# Nanobody variants against NAD(P)H-hydrate epimerase

The target is NAD(P)H-hydrate epimerase from Leuconostoc gelidum subsp. gasicomitatum.

Target sequence: MQLVTASEMQKIDTYTVNTIGMPQDVLIERAALSVIDVIGAGHFNLEHILVLAGLGNNGADGVAITRLLYAQGFNVSLQFVGNVSRAKESVQRQLAIIEKYGLVRSEKSDFNEATLIIDAIFGTGLNNLLPEGLQKMIKAANHIEKTVIAIDTPTGIDATTGEVRGAALKAHTTVTFGYNKIGLTRRVGGYLSGNVIVKDIGLLTPPDFSFSDTEENHSTKDV

Starting nanobody, numbered sequentially rather than by an antibody scheme: ELQLVESGGGLVQAGGSLTVSCAASGFKFRFSPTGWSRQAPGKERELVAAISSFGITNYADTVKGRFTISRDNAKNTLYLQMNSLKPEDTAMYYCAKNGGDGNGEFDYWGQGTQVTVSG

The predicted pose of the binder on its target:
Amino acid sequence: MQLVTASEMQKIDTYTVNTIGMPQDVLIERAALSVIDVIGAGHFNLEHILVLAGLGNNGADGVAITRLLYAQGFNVSLQFVGNVSRAKESVQRQLAIIEKYGLVRSEKSDFNEATLIIDAIFGTGLNNLLPEGLQKMIKAANHIEKTVIAIDTPTGIDATTGEVRGAALKAHTTVTFGYNKIGLTRRVGGYLSGNVIVKDIGLLTPPDFSFSDTEENHSTKDV
Amino acid sequence: ELQLVESGGGLVQAGGSLTVSCAASGFKFRFSPTGWSRQAPGKERELVAAISSFGITNYADTVKGRFTISRDNAKNTLYLQMNSLKPEDTAMYYCAKNGGDGNGEFDYWGQGTQVTVSG
Repeated sequence: MQLVTASEMQKIDTYTVNTIGMPQDVLIERAALSVIDVIGAGHFNLEHILVLAGLGNNGADGVAITRLLYAQGFNVSLQFVGNVSRAKESVQRQLAIIEKYGLVRSEKSDFNEATLIIDAIFGTGLNNLLPEGLQKMIKAANHIEKTVIAIDTPTGIDATTGEVRGAALKAHTTVTFGYNKIGLTRRVGGYLSGNVIVKDIGLLTPPDFSFSDTEENHSTKDV
Repeated sequence: ELQLVESGGGLVQAGGSLTVSCAASGFKFRFSPTGWSRQAPGKERELVAAISSFGITNYADTVKGRFTISRDNAKNTLYLQMNSLKPEDTAMYYCAKNGGDGNGEFDYWGQGTQVTVSG
């Protein structure tokens, strides 16, 4: 199984979108559909689903997941972490779509009422310590032990090192795309990621791409 | 007031068939995975069949091909059709659900209905 760093995953994503020309919203929809498949194959209680969305590409996946669940009649709430007016274009496009479906996003949600939390705040793009306010929210959410599905990576985990960047959500399941990440296999990052499921969403790896030197990356050496 | 009330158990000959039912109330049946567990005397409870909120079914290897789980969302009723019954299927059969707390496991059961397979 090929493991990648956060930087390698970003390069593969950028290649697929910018060089190959795969429309970003196609990848977002495929990611969202793959998460719906994981939800449907599991035994999660779906009476009240809370989606926590960030302002970057992970948040765009979260909005798309929310739309798919809402369209199927589930009780789903969407809450942004951060100022929505500063969200990336991908998030703004997905938000405009879901508003046409009639969903009004939540300004504040009660974690105690959720039966499932979908963590779409930060994925592989996390580089810095989480802001203190978000750290406090994460610690509170972990204390109530709600079931969490993390999108791409649990918020607060460094996808390369597996280290906690201030605080990290404890996930029951992590749905990650294209390749598994080195950080999700480390002792702490692996524990917090729960059951890690790798989904193919149509990312293309450059033909001459050089992966990091890990023991799994050495399995096919020839003379 | 969450309730799971099983019915339809009884005595049946080996090779026979039986359907057990579970009437559910006090929760949003359509949005909750449900299933059937069984416990034979002196043995641990085992999951026999499950159906997700999306209608995806799972079966224990010991019953696969013989048992069918289904649900009627309009009646809030879960069913287990048991065919080609064997003496080792003798057990108390429990309707089960995920209560919404914890790690996604079934953690709430009804009182059960006894299925006894003779012969």

All structures and binding outcomes described here are computed predictions, not laboratory measurements.

## Trial 1: S32G

The first mutation removes the side chain of S32, in the binder's CDR1 loop. The starting design has no reliable pose on the target, so this serine has no assignable partner. By prediction, S32G is probably a worse binder.

The variant cannot be placed reliably either, and contacts offer no explanation. Glycine may make the loop more flexible and costlier to order. The starting design remains the current lead.

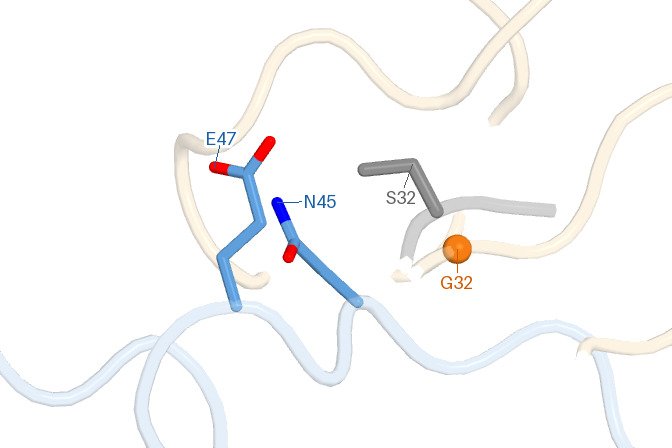
S32G is shown with target N45 and E47, with the old side chain in gray, the new one in orange and target residues in blue. Each close-up shows one of several predicted models, with close polar atoms joined by dashes; only those that persist from model to model count as bonds in the text.

## Trial 2: F54S

In CDR2, the aromatic F54, whose partners are likewise uncertain, becomes a small, polar serine. With F54S, the binder is predicted to hold the target more loosely.

The pose is still unresolved. One plausible inference is that the phenyl ring offers nonpolar surface for burial that serine cannot supply. F54 stays.

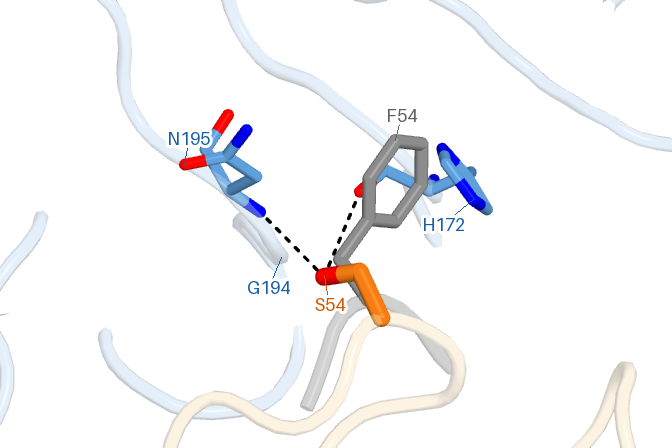
F54S is shown with target H172, G194 and N195, with the old binder laid onto the new pose.

## Trial 3: G104P

Proline replaces G104 in CDR3, another residue with no dependable contacts in the current lead. The variant shows a large gain in predicted affinity.

The binder now takes a well-defined pose, with P104 resting against target H43. Glycine has no side chain to offer the histidine ring and permits many backbone conformations, so added nonpolar surface and reduced loop freedom may both contribute. G104P is carried forward.

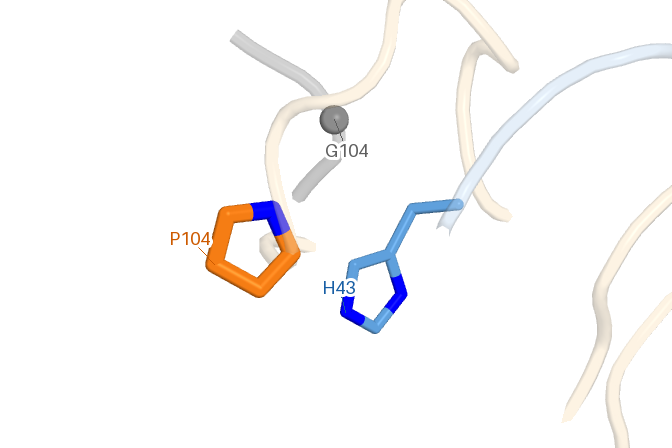
G104P is shown with target H43, with the old binder superimposed on the new pose.

## Trial 4: S32I

In the current lead, CDR1 residue S32 only grazes target N45, and here it becomes isoleucine. On this target, S32I is computed to be a probable improvement.

I32 packs against N45. Elsewhere, binder P33 loses its contact with target F44, and binder S53 loses a hydrogen bond to the F44 backbone. A nonpolar, β-branched side chain may offset these losses by shaping CDR1 beside the target's loop, so the benefit need not come from the N45 contact itself. S32I joins G104P in the current lead.

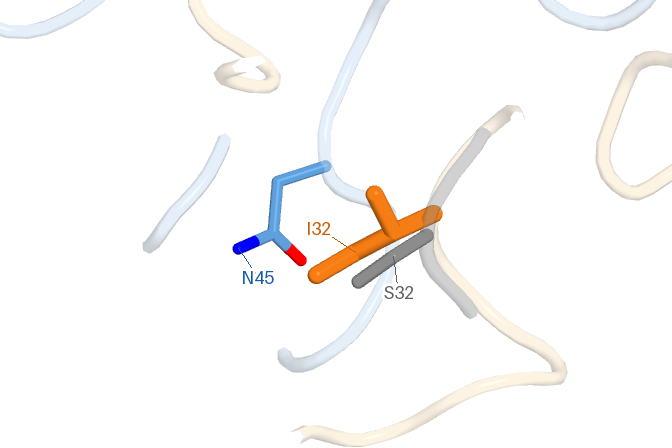
S32I is shown beside target N45.

## Trial 5: F31Y

Binder F31, in CDR1, lies against target L46, E47 and F74 and shares a backbone-to-backbone hydrogen bond with L46. Tyrosine adds a hydroxyl to its ring. Following F31Y, the modelled complex shows essentially unchanged binding.

Y31 keeps the same neighbors and the same hydrogen bond. The ring and main chain appear to do the work, while the hydroxyl finds no partner on the target. The current lead retains F31.

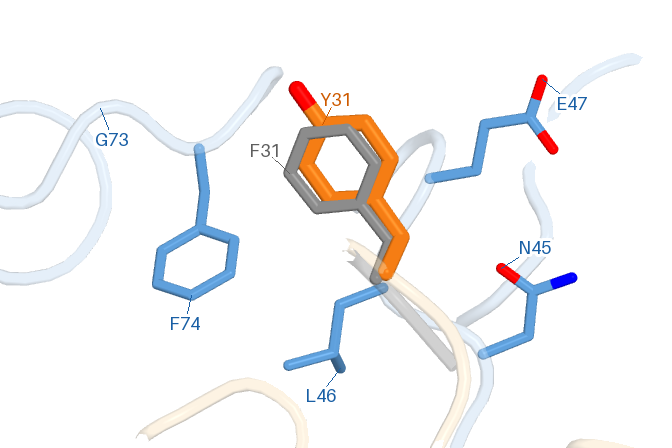
F31Y is shown with target N45, L46, E47, G73 and F74.

## Trial 6: F54Y

F54 of CDR2 sits in a largely nonpolar patch formed by the target's helical I36, I39 and G40 and its loop residues L46 and F74. This ring, too, receives a hydroxyl. The prediction marks F54Y as probably a worse binder.

Y54 forms a hydrogen bond with target Q72 and packs against both Q72 and L69, but it loses I39. Accommodating a polar group here probably shifts the ring or costs more in lost hydration than the new bond repays. Phenylalanine, favored over both serine and tyrosine, stays.

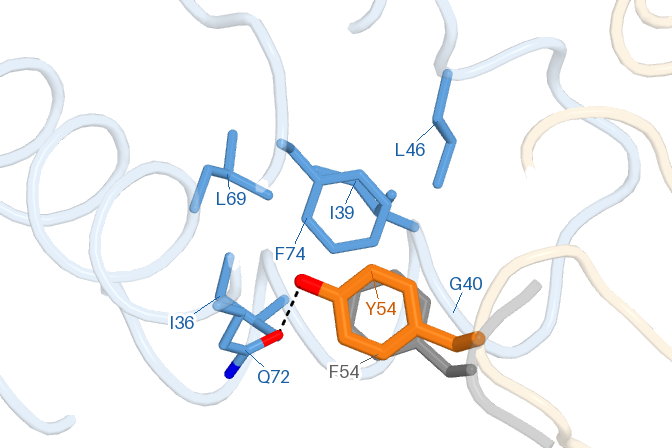
F54Y is shown among target I36, I39, G40, L46, L69, Q72 and F74.

## Trial 7: I32V

Valine shortens I32, the CDR1 residue lying against target N45, by one carbon. With I32V, the binder is expected to bind about as tightly as the current lead.

V32 makes only glancing contact with N45, so close packing there seems dispensable. Taken with the serine and glycine variants, this suggests that what counts is the nonpolar, β-branched character common to valine and isoleucine. I32 is retained.

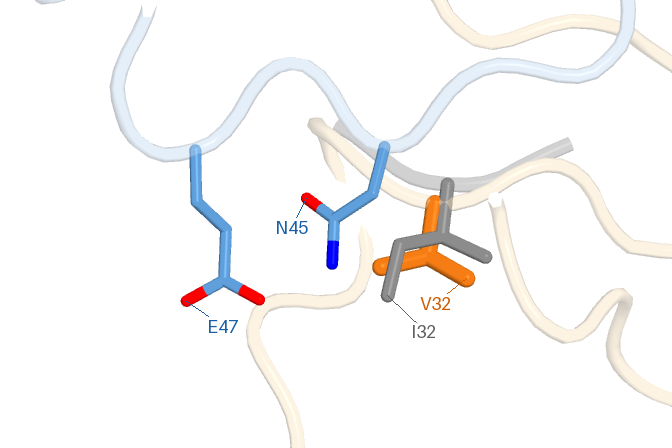
I32V is shown with target N45 and E47.

## Trial 8: N98D

N98, in CDR3, just brushes target H43. Aspartate preserves its approximate shape and adds a negative charge. In predicted affinity, variant N98D is roughly on a par with the current lead.

D98 both packs against H43 and forms a hydrogen bond with it. The cost of stripping water from a carboxylate may cancel the value of these closer contacts. The mutation is not carried forward.

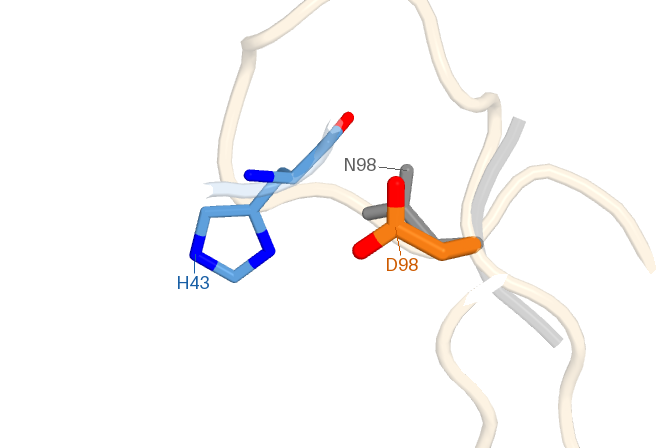
N98D is shown beside target H43.

## Trial 9: G100Y

The backbone of G100, in CDR3, is hydrogen-bonded to the backbone of target N45. Tyrosine introduces a bulky ring at this position. Against this target, G100Y is predicted to be a severe impairment.

The variant no longer has a trustworthy pose. Where two main chains approach so closely, there may be no room for an aromatic side chain. G100 stays.

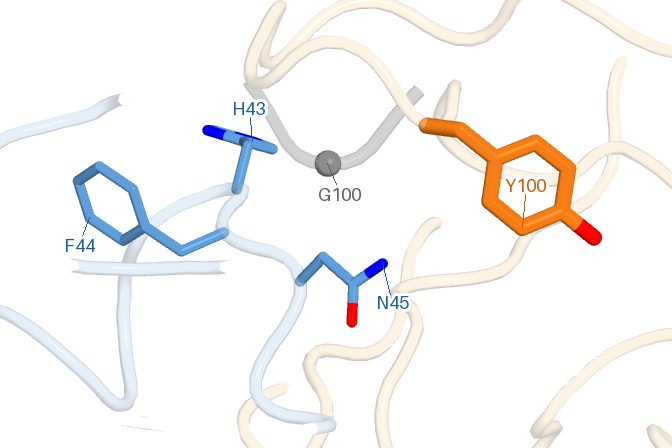
G100Y is shown with target H43, F44 and N45, with the variant laid onto the earlier design's pose.

## Trial 10: G100S

The same glycine, with its main-chain bond to target N45, now becomes serine. Following G100S, the computed complex shows greatly impaired binding.

Again the binder cannot be placed with confidence. Since a small side chain is also very costly, tyrosine's bulk is not the whole explanation. The position may exclude even a β-carbon, or require backbone angles that only glycine adopts easily. The current lead is unchanged.

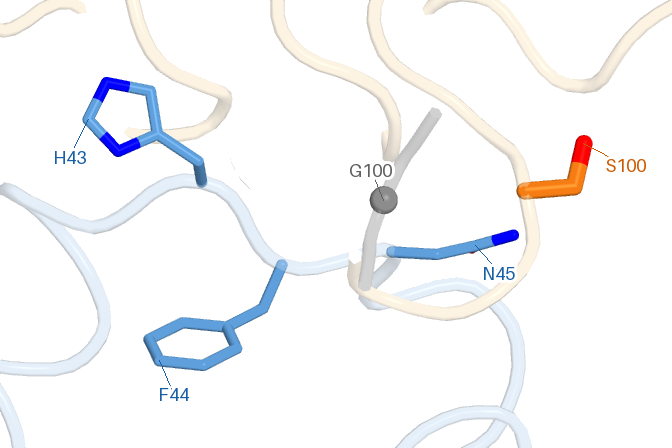
G100S is shown with target H43, F44 and N45, with the variant superimposed on the earlier design's pose.

## Trial 11: D101M

D101 of CDR3 makes only light contact with target H43, F44, T147 and H172. Methionine replaces its short, charged side chain with a longer, nonpolar one. By prediction, D101M is probably a far worse binder.

M101 finds no consistent partner on the target, and binder F54 loses its contact with target I39. The aspartate's faint contacts do not explain so large an effect. It may support the conformation of CDR3 or contribute through its charge. D101 is kept.

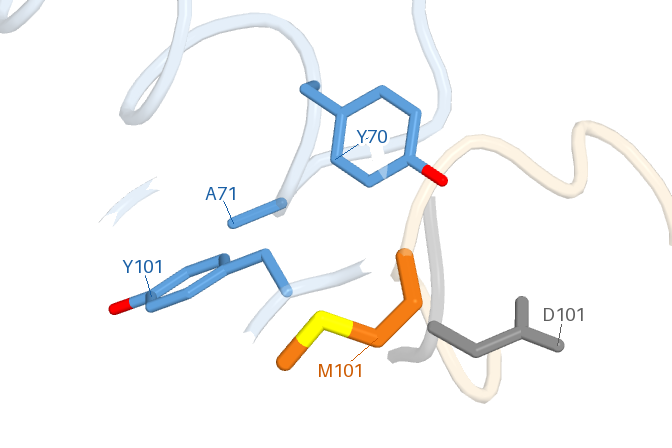
D101M is shown with target Y70, A71 and Y101, with the old binder laid onto the new pose.

## Trial 12: R30M

R30, in CDR1, forms hydrogen bonds with the backbone of target Q72 and G73. Methionine is also long and flexible but carries no charge. With R30M, the binder is predicted to hold the target much more loosely.

No dependable pose remains. Arginine's guanidinium group can donate hydrogen bonds to backbone carbonyls, which methionine's side chain cannot, so the mutation probably removes an anchor for CDR1. R30 stays.

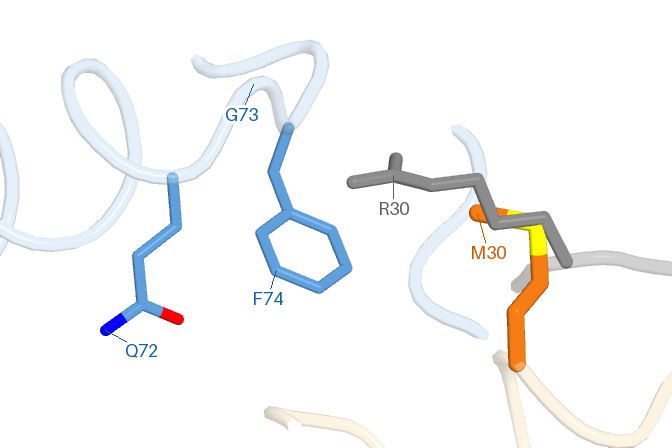
R30M is shown with target Q72, G73 and F74.

## Trial 13: P104L

Leucine replaces P104, the CDR3 residue that rests on target H43. Variant P104L comes out about level with the current lead in predicted affinity.

L104 also packs against H43. Binder P33 regains contact with target F44, while binder I56 loses target G40 and the backbone of binder G102 loses a hydrogen bond to target H172. Because leucine serves about equally well, proline's advantage over glycine probably owes more to nonpolar contact with H43 than to its ring constraint. P104 is retained.

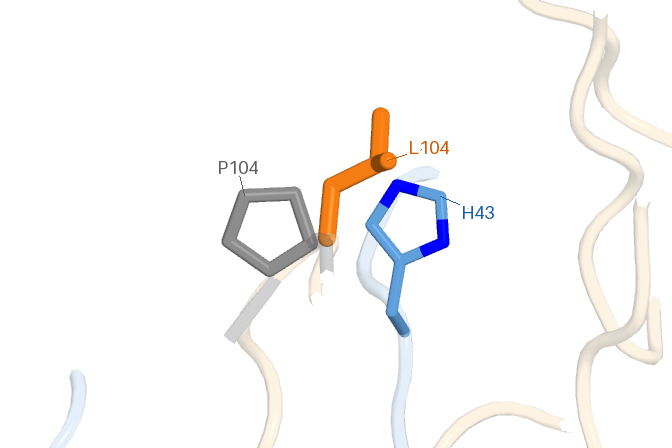
P104L is shown beside target H43.

## Trial 14: P33Y

P33, in CDR1, also lies against target H43, and here it becomes tyrosine. On this target, P33Y is modelled as a probable improvement.

Y33 keeps the H43 contact, and binder R30 now packs against target F74. Binder K28 and I56 lose their contacts with target E47 and G40, respectively, and binder S52 loses a hydrogen bond to the G40 backbone. An aromatic ring may suit the histidine better, or removing proline may let CDR1 settle differently; the contacts do not distinguish these explanations. P33Y is carried forward.

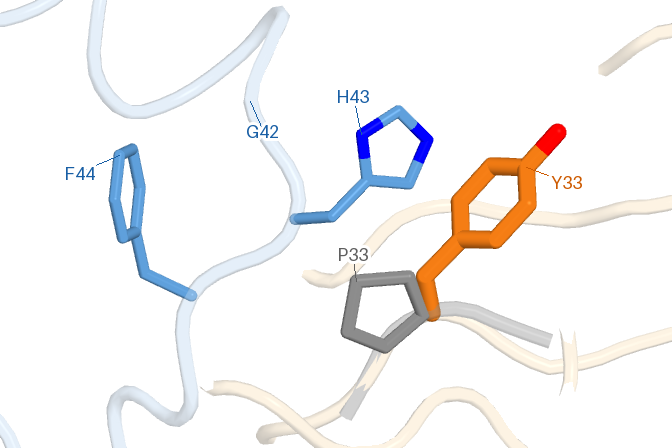
P33Y is shown with target G42, H43 and F44.

## S32I/P33Y/G104P and what the target favors

The best design overall is S32I/P33Y/G104P, which has a well-defined modelled interface and is predicted to bind far better than the start.

Final sequence: ELQLVESGGGLVQAGGSLTVSCAASGFKFRFIYTGWSRQAPGKERELVAAISSFGITNYADTVKGRFTISRDNAKNTLYLQMNSLKPEDTAMYYCAKNGGDGNPEFDYWGQGTQVTVSG

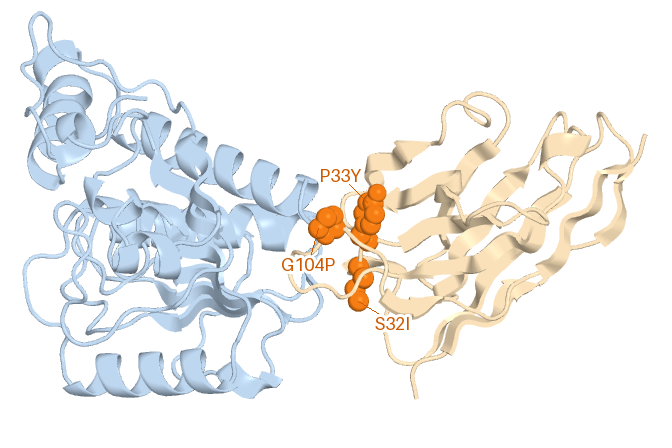
The whole final complex is shown with the target in pale blue, the binder in pale orange and the side chains of S32I/P33Y/G104P as orange spheres.

The predictions favor a binder that pairs its main chain with the target loop from H43 to L46. In the final design, binder F31 bonds in this way to target L46, G100 to N45, and G102 to H43. Binder Y33, N98 and P104 gather around the target's H43, with tyrosine preferred to proline at position 33 and either proline or leucine suitable at 104. Position 32 does best with a nonpolar, β-branched residue.

Beside that loop, the models favor phenylalanine at binder position 54 for the nonpolar patch around target I36, I39, L46 and F74, and arginine at 30 to reach the backbone of target Q72. Position 31 accepts phenylalanine or tyrosine, and 98 accepts asparagine or aspartate.

The predictions disfavor glycine at 32 or 104, serine or tyrosine at 54, a side chain at 100, and methionine in place of the charged R30 or D101. An extra hydrogen bond, as at 54 or 98, is not enough by itself to improve predicted binding.